Antibody recognition of a Capnocytophaga plasmid stabilisation protein

A tyrosine set among aspartates and glutamates marks a largely helical site on the plasmid stabilisation system protein of Capnocytophaga. This protein is the target, and the binder is an antibody Fv. All structures and shifts in binding described here come from computation, and none has been checked by experiment.

Target sequence: MKVKWTQEAERNYNDTLDYWDERNGSFSYSDKITKALIDLEKEISIDPYALSYYNKDLNIYRRTILKGKFLVYYKVDKEKNIIEIRHFRSSKQKPLF

Starting Fv: VH: QVQLVQSGAEVKKPGSSVKVSCKASGGTFSDLNISWVRQAPGQGLEYLGWINADLGKVKYNEKFKGRVTITADKSTSTAYMELSSLRSEDTAVYYCARGGDYYDPEGRSLAYWGQGTMVTVSS VL: DVVMTQSPLSLPVTLGQPASISCRSSQSVLYGENRNKLYWFQQRPGQSPRRLIYKASNRVSGVPDRFSGSGSGTDFTLKISRVEAEDVGVYYCMQTLQIPRTFGQGTKLEIK

Numbering runs sequentially along each chain and follows no antibody scheme. Each mutant is compared with the baseline, the best design so far, which is initially the starting Fv.

Light-chain R35V+L97Y is predicted to diminish binding. In the baseline, the arginine forms a salt bridge with target D21 and touches target L17 and S30, while the leucine rests on target F27. The mutant cannot be placed reliably on the target. Valine's lack of charge is a plausible cause, though either change could be responsible.

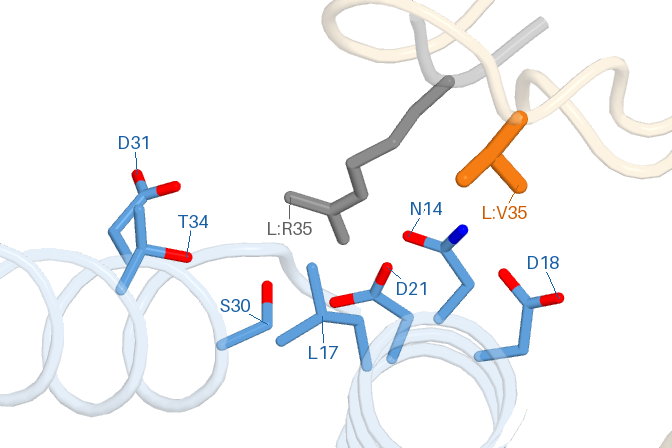
Light-chain R35V near target L17, D21 and S30, with the old side chain gray, the new one orange and target residues blue. Here and below, any dashes link polar atoms that lie close in one sampled model; the text counts only contacts that most of the models share.

For heavy-chain N52Q+R108E, the predicted effect is negative. The asparagine hydrogen-bonds to the backbone of target R23, and the arginine grazes target D15 and D18. No dependable complex emerges, so repulsion between the new glutamate and those aspartates is only an inference.

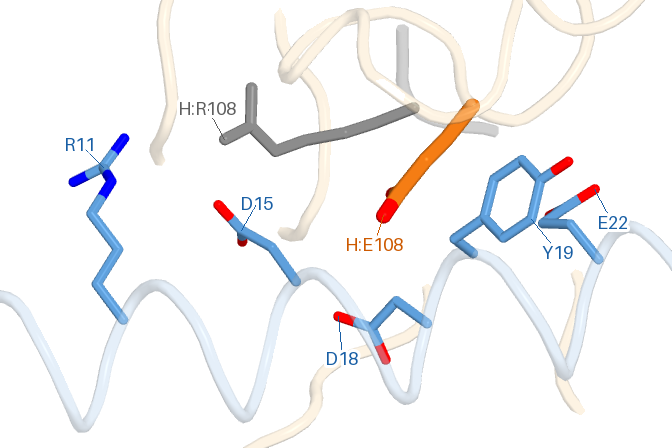
Heavy-chain R108E beside target D15, D18, Y19 and E22.

Light-chain R35M+K37A is predicted to diminish binding. The arginine pairs with target D21, and the lysine with target D18 and D21. The mutant's position is uncertain, but two neutral replacements would presumably leave these carboxylates short of partners.

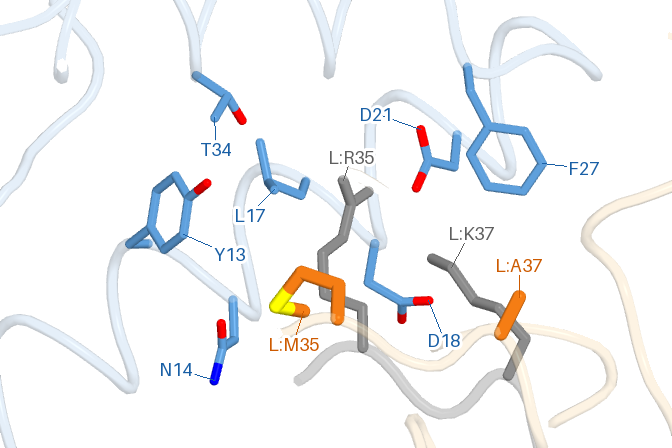
Light-chain R35M+K37A with target L17, D18, D21 and F27.

Heavy-chain R108Y+S109H leaves predicted binding about the same. Histidine gives up the serine's hydrogen bond to target E22, and tyrosine, like the arginine it replaces, only brushes target D15. The contacts do not explain why the lost bond costs so little. The baseline stays.

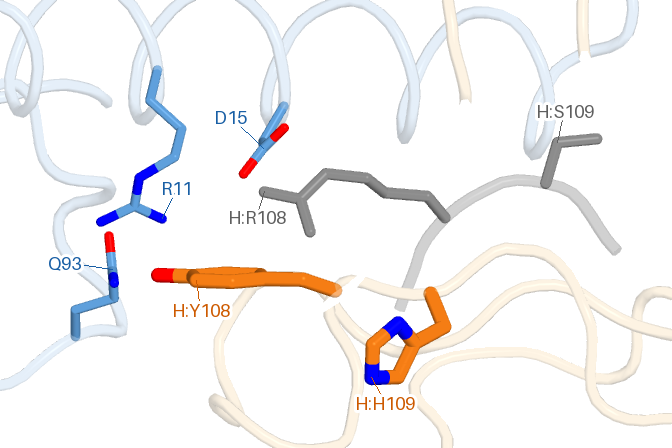
Heavy-chain R108Y+S109H near target R11, D15 and Q93, with the old binder laid onto the new pose.

Heavy-chain D31Y+W50R has a negative predicted effect. It removes an aspartate paired with target R23 and a broad ring lying against target N24 and G25. Either loss could matter, and the modelled complex is too uncertain to show what the replacements do.

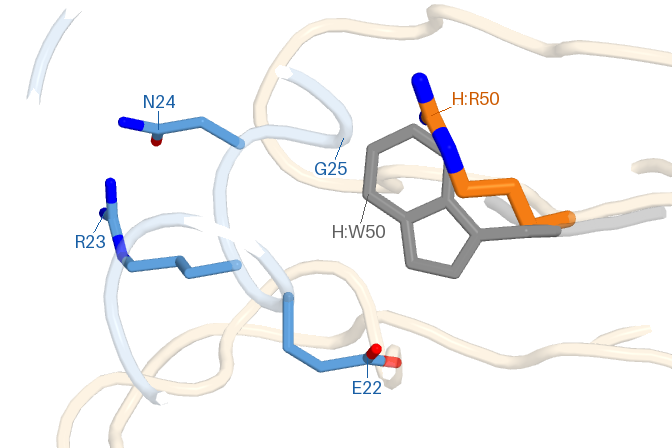
Heavy-chain W50R near target R23, N24 and G25, with the mutant laid onto the earlier design's pose.

Heavy-chain L55E+S109G is predicted to boost binding. Leucine's packing against target R23 and N24 gives way to a salt bridge from glutamate to that arginine, and heavy-chain D54 gains one too. Glycine bonds to target E22 through its backbone, replacing the serine's hydrogen bond. Better charge pairing probably helps, although the two changes are not tested separately. Both enter the baseline.

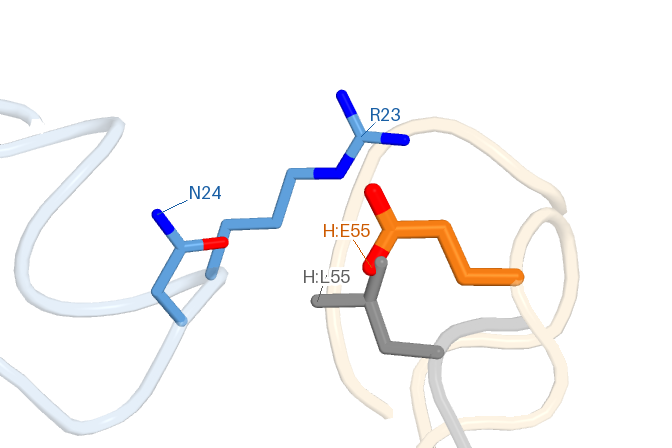
Heavy-chain L55E beside target R23 and N24.

Heavy-chain Y102H is predicted to diminish binding sharply. The tyrosine lies against target T16, Y19 and S90 and hydrogen-bonds to the threonine. With histidine, no reliable binding arrangement is found. A smaller, more polar ring seems poorly suited to this patch.

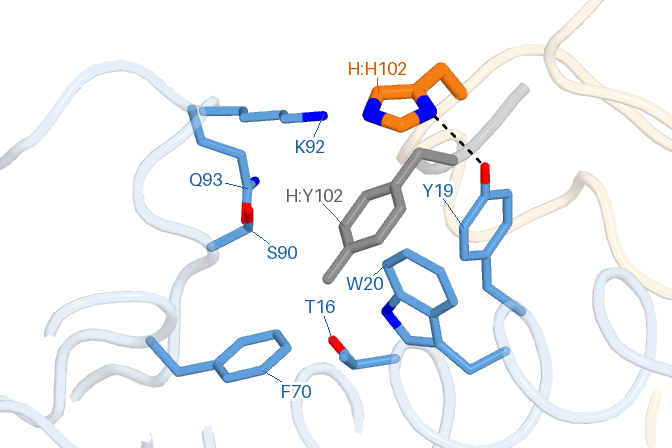
Heavy-chain Y102H among target T16, Y19, W20 and S90.

For light-chain Y31R, the predicted effect is positive. Tyrosine rests on target F27 and hydrogen-bonds to target D31; arginine keeps the packing and forms a salt bridge with the aspartate. Light-chain K37 also settles against target D21. Arginine probably suits the spot because its long side chain can lie along a ring while delivering a charge. The change is carried forward.

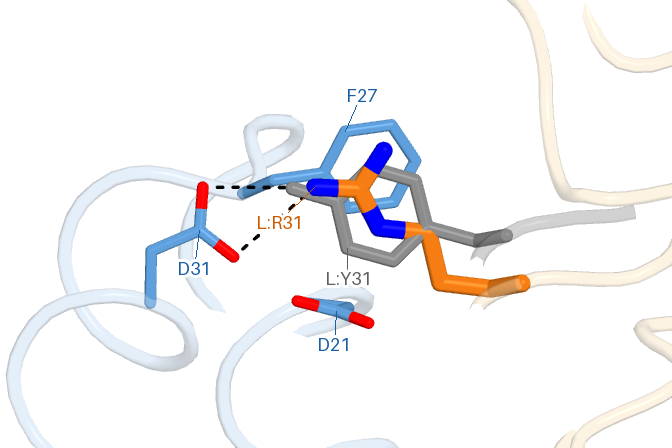
Light-chain Y31R with target D21, F27 and D31.

Heavy-chain N52Y + light-chain Y39L has a strongly negative predicted effect. The new tyrosine hydrogen-bonds to target Y19 and R23, replacing the asparagine's bond to the target backbone. The leucine, however, cannot keep the hydrogen bond that light-chain Y39 makes to target E22, and light-chain N34 lets go of target N14. The light-chain losses may outweigh the new contacts.

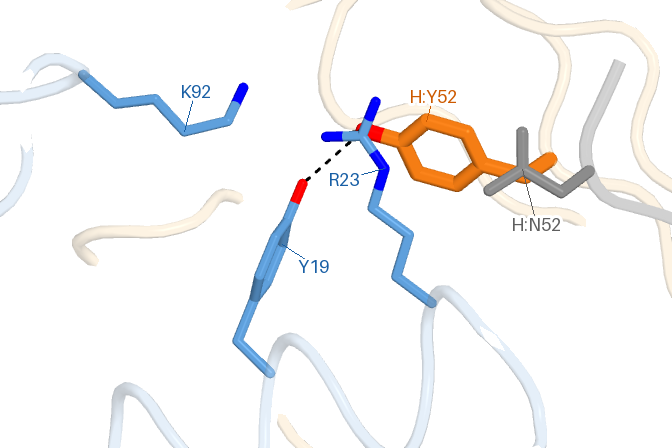
Heavy-chain N52Y near target Y19, R23 and K92.

Heavy-chain R108D is predicted to diminish binding greatly. In the present baseline, the arginine lies across target D18, Y19 and E22. Aspartate puts a negative charge close to both acids, and light-chain Y39 loses its bond to target E22. Repulsion and reduced packing probably both contribute.

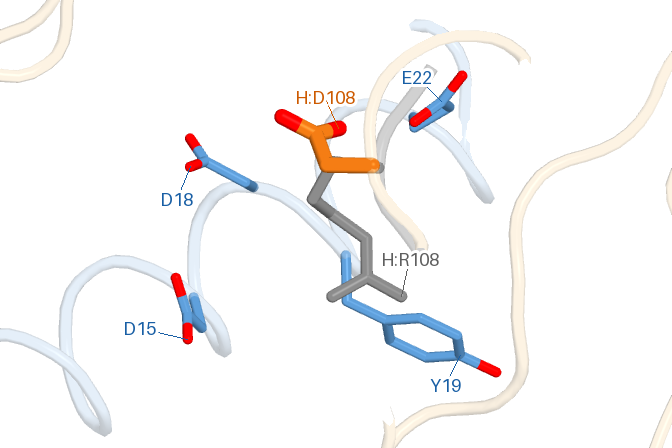
Heavy-chain R108D beside target D18, Y19 and E22.

With heavy-chain Y103G + light-chain R35Y, the predicted effect is strongly negative. Glycine removes a ring that touches target K92 and Q93 and bonds to their backbone. The new light-chain tyrosine hydrogen-bonds to target N14 but lacks the arginine's salt bridges to target D18 and D21. Light-chain R31 picks up the latter aspartate, apparently without making up for the combined losses.

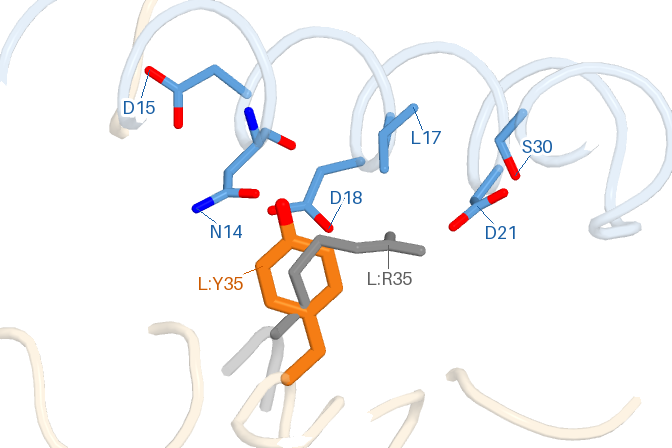
Light-chain R35Y with target N14, L17, D18 and D21.

Light-chain R35D+R101Y is predicted to diminish binding. At light-chain position 35, salt bridges to target D18 and D21 give way to a like charge near the first of them. At light-chain position 101, a hydrogen bond to the backbone of target E22 becomes a glancing contact. The charge reversal is the likelier cause, since every mutant so far that replaces light-chain R35 fares worse.

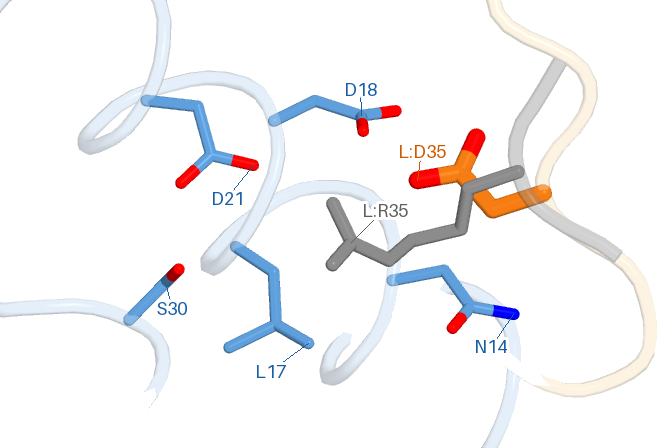
Light-chain R35D near target N14, D18 and D21.

Heavy-chain R108Y, on its own, has a strongly negative predicted effect. Tyrosine covers target D18, Y19 and E22 as arginine does and adds a bond to the backbone of target D15, so lost contacts do not explain the result. The missing positive charge may. The same change is tolerated alongside heavy-chain S109H in the starting Fv, perhaps because the arginine there scarcely reaches the target.

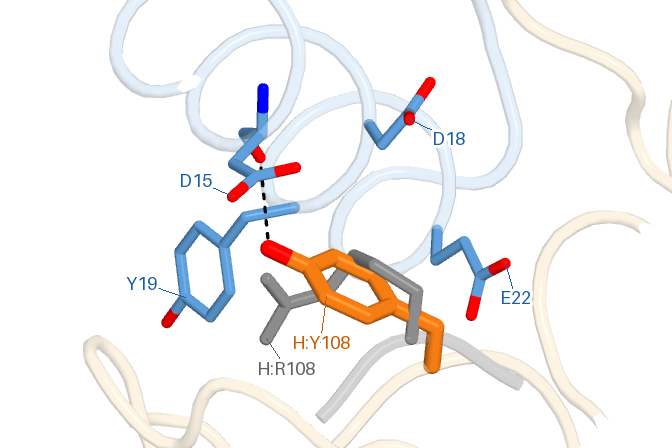
Heavy-chain R108Y beside target D15, D18, Y19 and E22.

Heavy-chain Y102F + light-chain R101Y is predicted to boost binding. Phenylalanine keeps the packing against target T16, Y19 and S90, without the hydrogen bond to the threonine or the contact with target Q93. The light-chain change again gives up its bond to target E22, while heavy-chain K57 gains one to the backbone of target N24. A less polar ring may suit the patch, but the contacts do not clearly account for the gain or assign it to either change. Both join the baseline.

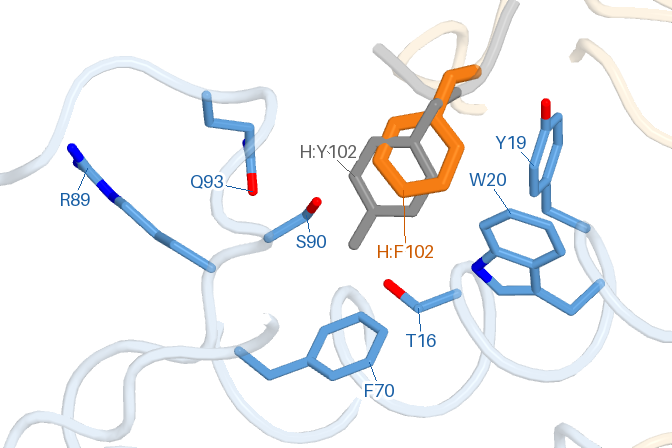
Heavy-chain Y102F among target T16, Y19, S90 and Q93.

Heavy-chain F102M + light-chain R35K is predicted to diminish binding markedly. Methionine touches target Y19, W20 and S90 but leaves target T16. Lysine keeps the arginine's salt bridge to target D18 but no longer reaches target D21 or L17. Hydrophobicity and charge are preserved, which suggests that shape matters at one or both positions.

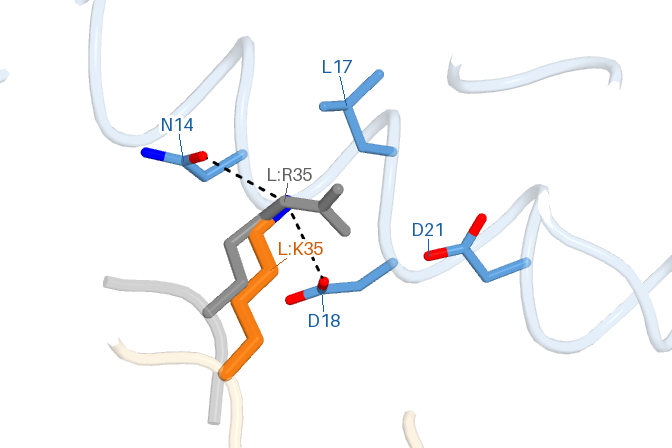
Light-chain R35K with target N14, L17, D18 and D21.

For heavy-chain D31V + light-chain K37H, the predicted effect is strongly negative. Valine retains a backbone hydrogen bond to target R23 but loses the one to target Y19. Histidine, usually uncharged, merely rests against target D18, whereas lysine pairs with target D18 and D21. The lost salt bridges are a likely, though not isolated, cause.

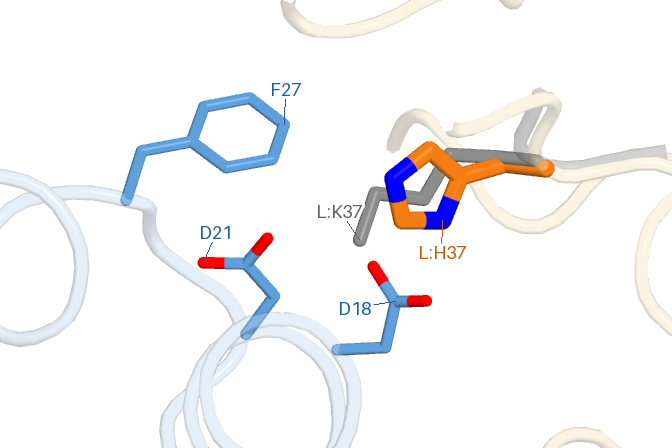
Light-chain K37H near target D18, D21 and F27.

The best design overall carries heavy-chain L55E+Y102F+S109G and light-chain Y31R+R101Y. It is predicted to bind far better than the starting Fv, and its interface is modelled with confidence.

Final Fv: VH: QVQLVQSGAEVKKPGSSVKVSCKASGGTFSDLNISWVRQAPGQGLEYLGWINADEGKVKYNEKFKGRVTITADKSTSTAYMELSSLRSEDTAVYYCARGGDFYDPEGRGLAYWGQGTMVTVSS VL: DVVMTQSPLSLPVTLGQPASISCRSSQSVLRGENRNKLYWFQQRPGQSPRRLIYKASNRVSGVPDRFSGSGSGTDFTLKISRVEAEDVGVYYCMQTLQIPYTFGQGTKLEIK

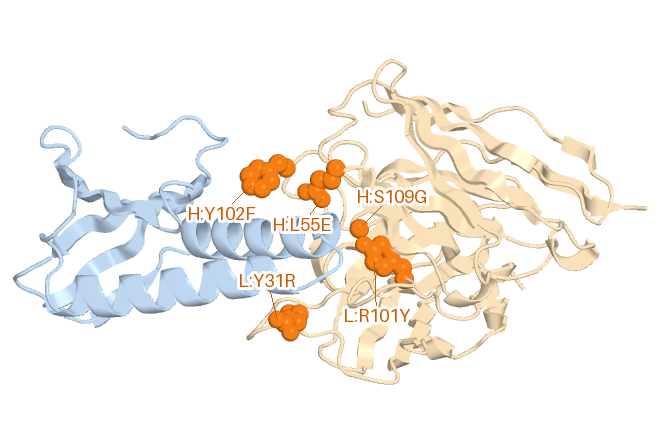
The whole final complex, with the target pale blue, the binder pale orange and side chains that differ from the start as orange spheres.

Against this target, the predictions favor long, positively charged side chains along the acidic helix. Light-chain R35 and K37 pair with target D18 and D21, light-chain K55 pairs with target D15 and D18, and heavy-chain R108 spans target D18, Y19 and E22. Arginine is also favored at light-chain position 31, where it meets target F27 and D31.

The patch formed by target T16, Y19 and S90 appears to prefer a six-membered aromatic ring at heavy-chain position 102. Target R23 seems to suit nearby acidic residues, with heavy-chain D54 rather than E55 supplying the salt bridge in the final model. Light-chain Y39 and the backbone of heavy-chain G109 provide hydrogen bonds to target E22.

The predictions argue against acidic or neutral replacements for the basic residues facing the helix, and against histidine at heavy-chain position 102. On the weaker evidence of paired changes, they also discourage methionine there, lysine for light-chain R35, and removing the rings of heavy-chain W50, heavy-chain Y103 or light-chain Y39.